# A helical minibinder against a Streptomyces JAB domain

A tryptophan on a β-strand marks this site on a JAB domain-containing protein from Streptomyces, with greasy and charged side chains spread around it. The binder is a helical miniprotein of 67 residues. All the structures and binding effects described here come from computation, and none has been measured at the bench.

Target: MTPQPVTAVLLTAQAARVITTELRTADHTIETGGILLGHHIRDTVTVRHAGTPGPAAVRTPTYFLRDLAHAQALADEAFTTDASVWIGEWHTHPTGPPAPSARDTATYRRLLGDAELGFHSIVALILAYRGGRWTESAWTCHGQCVTPVELTNSLVDKPL

Starting binder: MARFDPEFERRIRRLIDRATREGDAERLARLRREYRRRLSTGDPADDLRVLAVLQRVLERFPAAQAR

The predicted pose of the binder on its target:
Amino acid sequence: MTPQPVTAVLLTAQAARVITTELRTADHTIETGGILLGHHIRDTVTVRHAGTPGPAAVRTPTYFLRDLAHAQALADEAFTTDASVWIGEWHTHPTGPPAPSARDTATYRRLLGDAELGFHSIVALILAYRGGRWTESAWTCHGQCVTPVELTNSLVDKPL
Amino acid sequence: MARFDPEFERRIRRLIDRATREGDAERLARLRREYRRRLSTGDPADDLRVLAVLQRVLERFPAAQAR
């Protein structure tokens, strides 16, 4: 059984608060981010939990590698809380566009190409810093395609 | 160092499957940490693969992880 193609990403208020808190407190000149956890049901991916970098993350102006142990602990907790599973990731581009980079897409394609994993798609939420503010965009990667997707959210704070 | 050694990965995966079937949550936790330590490389794709593999173990063993 395979979920339908993704046409919408729903960002819950809880996940949005984690992301916006990180954006407010992080140095905007280096990348930050985390994993995304939730559910893909029919044509909608709901992001219920978002991660933060973790203490061992590697963060530069052009590179982000999350702290794997930190990310795993969040994924375990999310699963026990509401059966959320890993569905993608978010990260910032201090100087790049609000779109996955070539390195990002290569990562997603490698994961999608792994028959053992069996992922239908991977969600990327990219936030670009431009003119003193953040611009957000959501993307799905499926097969060899990286496609923009509608982001429906319930942010408590105003949009970036 | 033999990170991503297919034979090592098969062996530790079998041990993880056994701990899962037996409901041995403590042993499963130790094996998951060892898997992560030995199979991660610091490359984003490799690391996310590790995360995904270990999460799928949880999906098969929800009662032990639901505490």

The tryptophan is the target's W86, and the binder's third helix lies across it. The beginning of that helix meets the target's Y63, L65 and R110, its middle passes the loop around E116, and its far end reaches D76 and F79. Each variant is made from the running best and compared with it.

## The first turns of helix 3

Introduce R49Y and what you get is a predicted decline in binding. The binder's R49 forms salt bridges with the target's D114 and E116. Tyrosine keeps a hydrogen bond to D114 and leans against the target's R110 and L111, but it has no charge to offer the acids. The salt bridge from binder D43 to R110 also goes, so the cost is probably electrostatic.

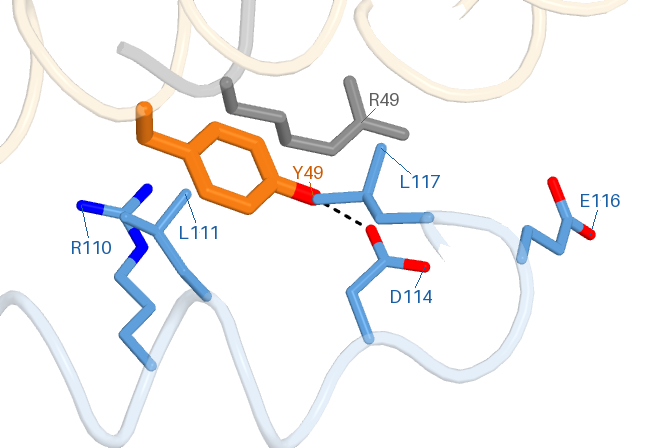
R49Y near target R110, L111, D114 and E116, with the old side chain gray, the new one orange and the target's residues blue. Here and below, any dashes link polar atoms that lie close in one sampled model; only those that persist from model to model count as bonds in the text.

Due to L51V, the modelled interaction is undermined. The binder's L51 nestles among the target's I35, L68, A71, Q72 and W86. Valine is just as much a hydrocarbon, but it is a carbon shorter and only grazes those residues. This pocket seems to need reach as well as grease.

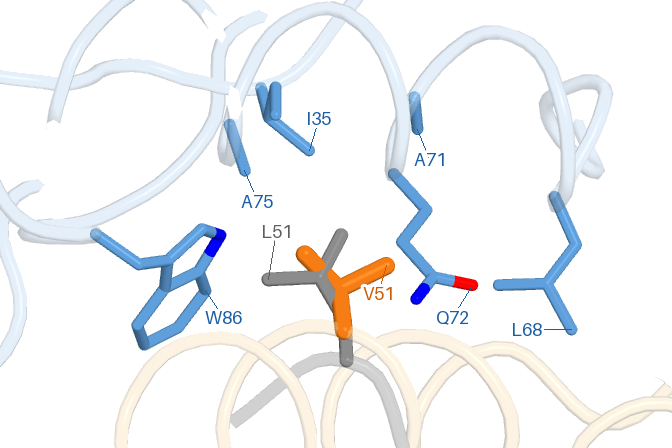
L51V among target I35, L68, A71, Q72 and W86.

As a variant of the running best, L48M is predicted to be a weaker binder. The leucine rests against the target's R66, W86 and L111; methionine keeps the last two and trades R66 for E89. Meanwhile binder L51 loses touch with target L68 and A71, and binder Q55 loses its hydrogen bond to the W86 backbone. I suspect the longer chain disturbs the seating of the helix.

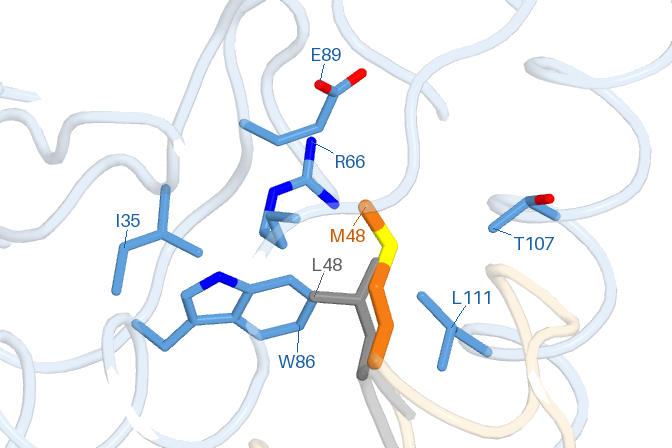
L48M beside target R66, W86, E89 and L111.

P44M likely disfavors complex formation, and strongly. The binder's P44 starts helix 3 and sits against the target's Y63 and L65. With methionine there is no reliable model of the complex, so I have no new contacts to read. Proline is compact and well suited to a helix's first turn, and either property may be missed.

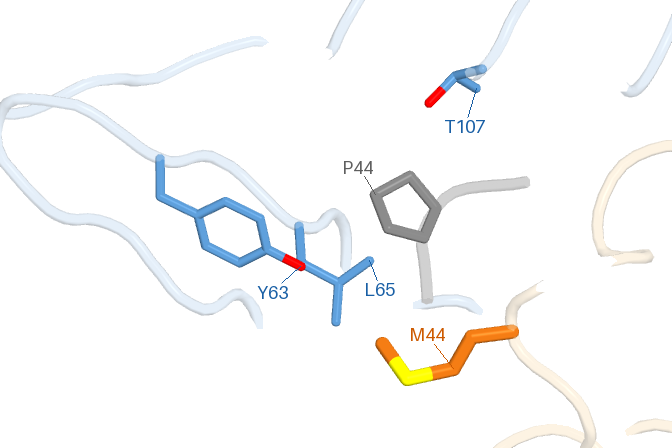
P44M, laid onto the earlier design's pose, near target Y63, L65 and T107.

## Beside the L117 loop

Introduce R56Q and the prediction is an improvement in binding. Arginine and glutamine both lie against the target's L117 and hydrogen-bond to its backbone, so the contacts do not explain the gain. A backbone partner needs no charge, and a shorter, neutral side chain may simply do the job more cheaply. R56Q is carried forward in the new running best.

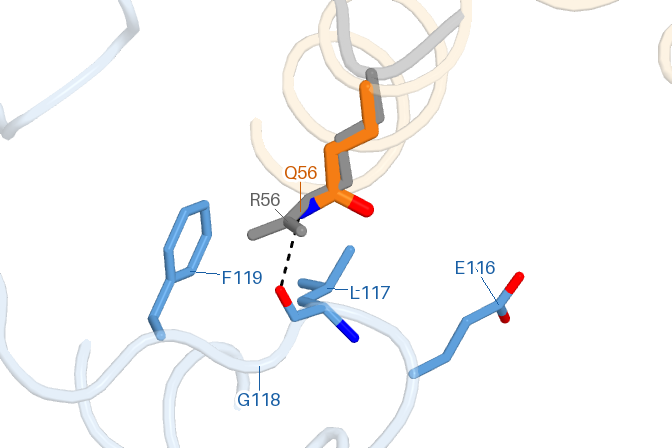
R56Q beside target E116, L117, G118 and F119.

## Along the helix bearing D76 and F79

Due to L58Y and E59R together, the computed interaction is badly undermined. Binder L58 lies against the target's D76 and F79, and E59 against F79 and V85. The tyrosine hydrogen-bonds to D76 and touches F79 and V85, while the arginine only brushes target L117. Binder L51 again loses target L68 and A71, which suggests a shifted helix, though this pair alone cannot say which mutation is responsible.

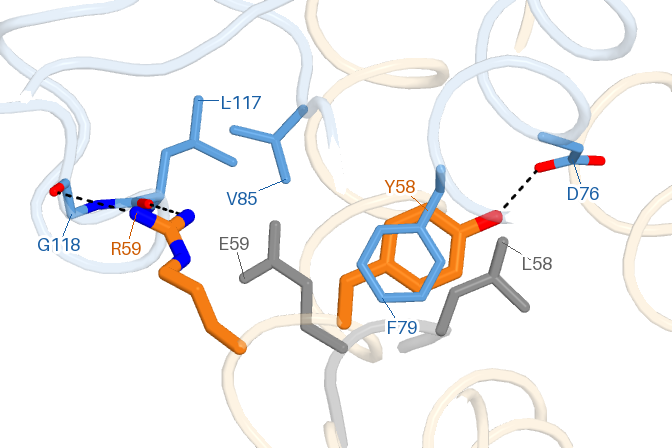
L58Y and E59R with target D76, F79, V85 and L117.

As a variant of the running best, R32Y is expected to be a much weaker binder. R32 reaches from the binder's second helix to form a salt bridge with the target's D76. Tyrosine makes only glancing contact with D76 and Q72, and binder L51 loses its contact with Q72. An aromatic ring is apparently a poor substitute for a positive charge opposite this aspartate.

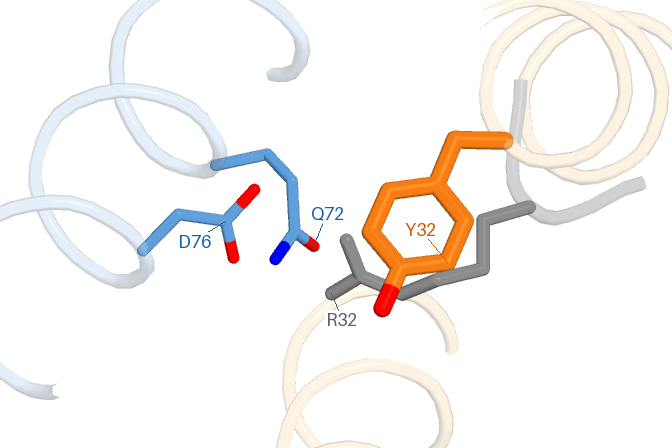
R32Y facing target Q72 and D76.

D47N with L58A likely disfavors complex formation by a wide margin. Asparagine keeps the aspartate's contact with target L68 and adds target L65, whereas alanine scarcely reaches D76 and F79, which the leucine covers. That lost surface is the visible damage, but removing the charge at binder position 47 could matter too.

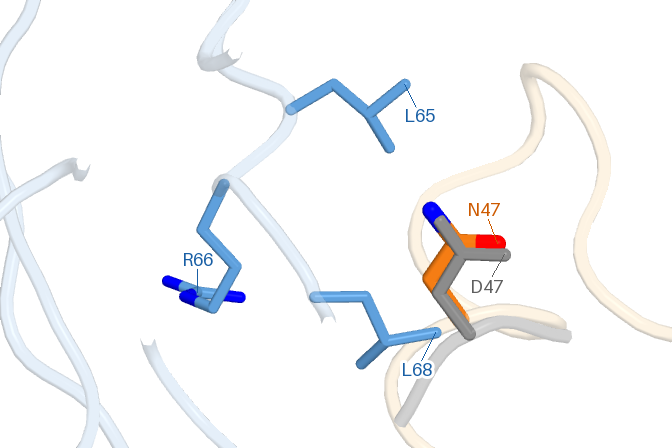
D47N near target L65, R66 and L68.

## The binder's N-terminus

Introduce R3P and you get essentially no shift in predicted binding. Neither arginine nor proline makes a lasting contact with the target from this loop, which fits the indifference. The running best keeps R3.

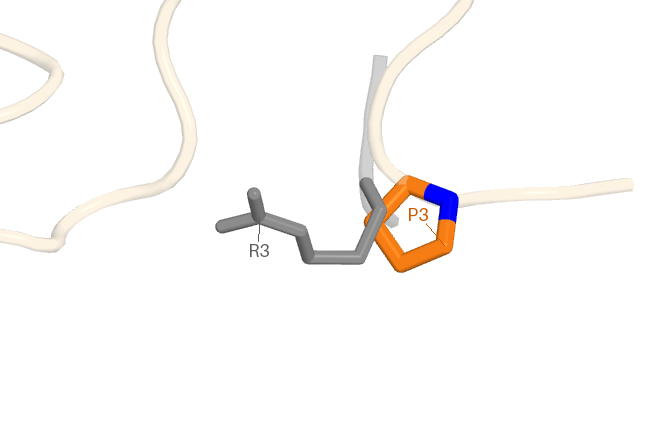
R3P, with no target residue close enough to be drawn.

## The F79 edge and the W86 pocket

Due to L58K and P62R, the modelled interaction is reinforced. Lysine preserves the leucine's contacts with the target's D76 and F79, and plausibly suits the spot by combining a long aliphatic stem with a positive charge near the acid. Binder P62 has no steady contact at this stage, whereas arginine lies against F79 and hydrogen-bonds to its backbone. I cannot divide the credit, and both mutations join R56Q in the running best.

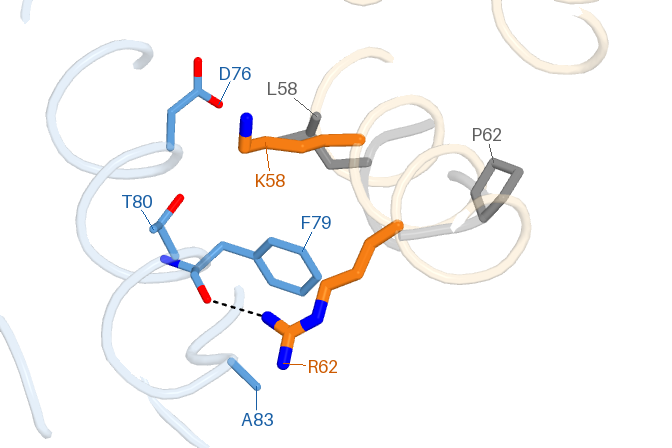
L58K and P62R beside target D76, F79, T80 and A83.

As a variant of the running best, R13L with L51S is predicted to be a far weaker binder. No dependable pose emerges. The pair removes the salt bridge from binder R13 to target E116 and puts a small polar group where L51 fills the pocket by W86. Given the valine result, serine is a natural suspect, but the share of R13L is unknown.

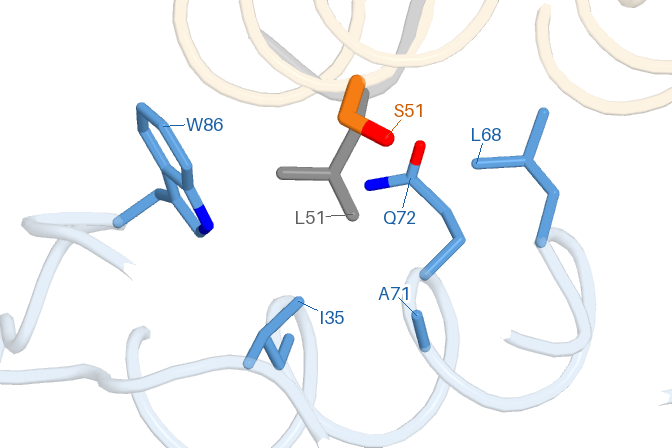
L51S, laid onto the earlier design's pose, among target I35, L68, A71, Q72 and W86.

E59R on its own likely leaves complex formation unaffected, and is not kept. Glutamate and arginine both rest against the target's F79, so the sign of the charge seems unimportant here. That points toward L58Y, or the combination, in the earlier pairing, although the running best has changed since then.

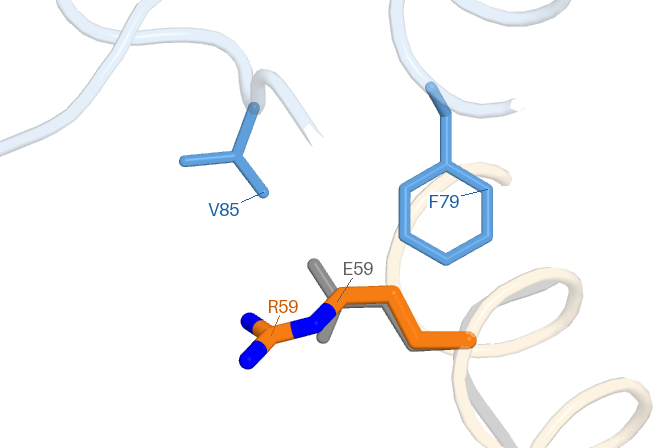
E59R near target F79 and V85.

Introduce R62F and the computed binding stays about where it is. Phenylalanine gives up the hydrogen bond to the target's F79 backbone but still lies against that residue. The bond therefore looks dispensable when a ring supplies the contact. The running best retains R62.

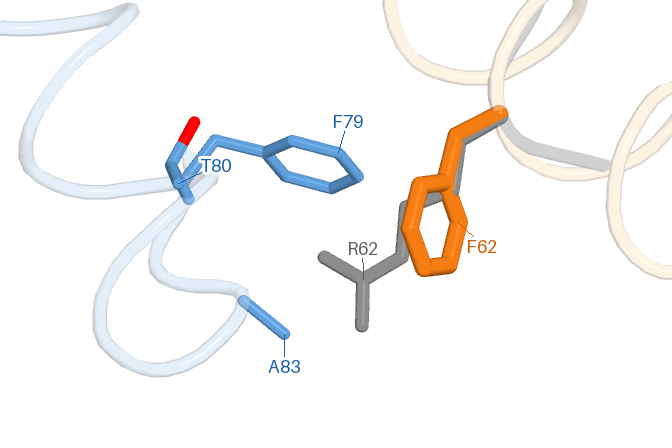
R62F beside target F79, T80 and A83.

## The acidic loop and the flanks of W86

Due to R49K, the interaction is expected to be essentially undisturbed. Like arginine, lysine forms salt bridges with the target's D114 and E116 and touches L117. Set beside the tyrosine variant, this suggests that positive charge matters more than the particular group carrying it. R49 stays.

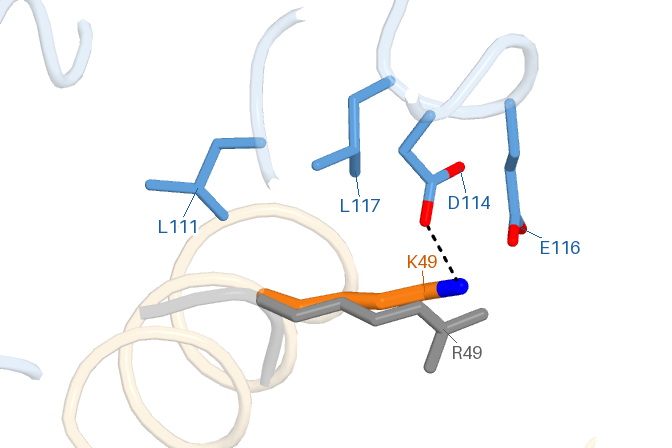
R49K with target L111, D114, E116 and L117.

As a variant of the running best, R32Q with L48Q is a weaker binder in the prediction. Q32 loses the salt bridge to target D76 and only skims Q72. Q48 keeps the leucine's contacts with target W86 and L111 and hydrogen-bonds to R66 and W86, yet binder L51 slips off target L68. The new hydrogen bonds do not rescue the pair, and either mutation could be costly, given the earlier results at both positions.

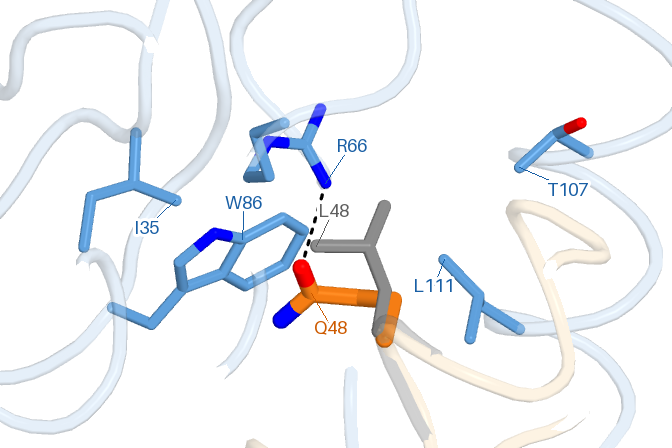
L48Q among target I35, R66, W86, T107 and L111.

## The two ends of helix 3

E59M likely makes little difference to complex formation. Methionine keeps the glutamate's contact with target F79 and adds V85, while binder R36 picks up target Q72. The extra hydrophobic contact brings no evident benefit, so E59 remains.

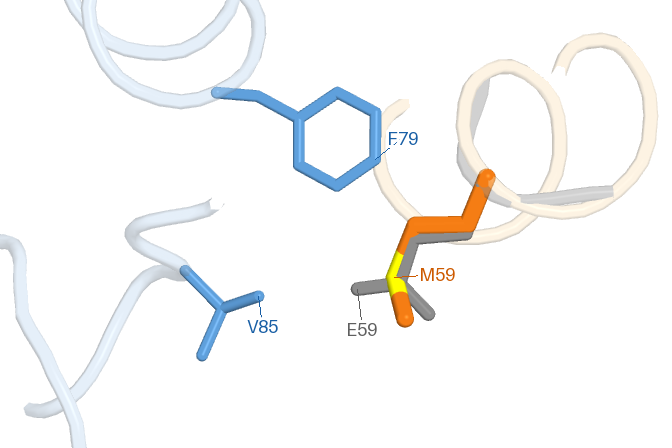
E59M beside target F79 and V85.

Introduce G42M with E59W and what you get is a steep decline in predicted binding. The complex has no trustworthy pose. Binder G42, in the loop just before helix 3, lightly touches target Y63 and L65, and E59 lies against F79. The loop may need glycine's backbone freedom, or tryptophan may be too bulky where slimmer chains fit; the two effects cannot be separated.

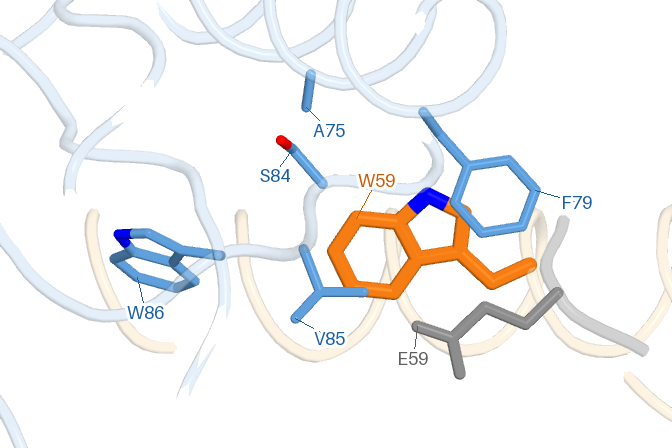
E59W near target A75, F79, V85 and W86.

## What this target wants

The best design overall carries R56Q, L58K and P62R. It has a confidently modelled interface and is predicted to bind far better than the starting design.

Final binder: MARFDPEFERRIRRLIDRATREGDAERLARLRREYRRRLSTGDPADDLRVLAVLQQVKERFRAAQAR

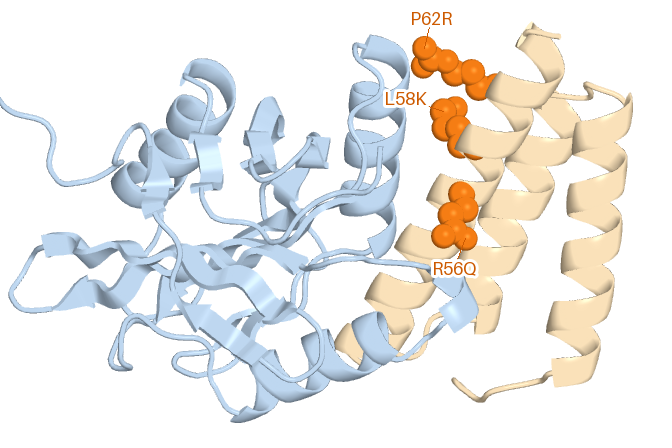
The final complex, with the target pale blue, the binder pale orange and the side chains that differ from the start as orange spheres.

The predictions favor a closely fitted hydrophobic center on helix 3: leucines at binder positions 48 and 51 around the target's W86, and proline at 44 against Y63 and L65. Around that center they favor positive charge opposite the target's acids, with arginine at 32 for D76 and arginine or lysine at 49 for D114 and E116. The salt bridges from binder R13 to target E116, and from binder D43 and D46 to target R110, persist but are not tested individually.

Farther along the helix, the models prefer glutamine to arginine at 56, beside the target's L117. They also favor lysine at 58 together with arginine or phenylalanine at 62, covering the target's F79. Position 59 accepts glutamate, arginine or methionine.

The changes to avoid, by these predictions, are shortening L51, putting methionine at 44 or 48, and giving up the positive charge at 32 or 49. Tyrosine or alanine at 58, methionine at 42 and tryptophan at 59 also deserve caution, though each fares badly only as part of a pair.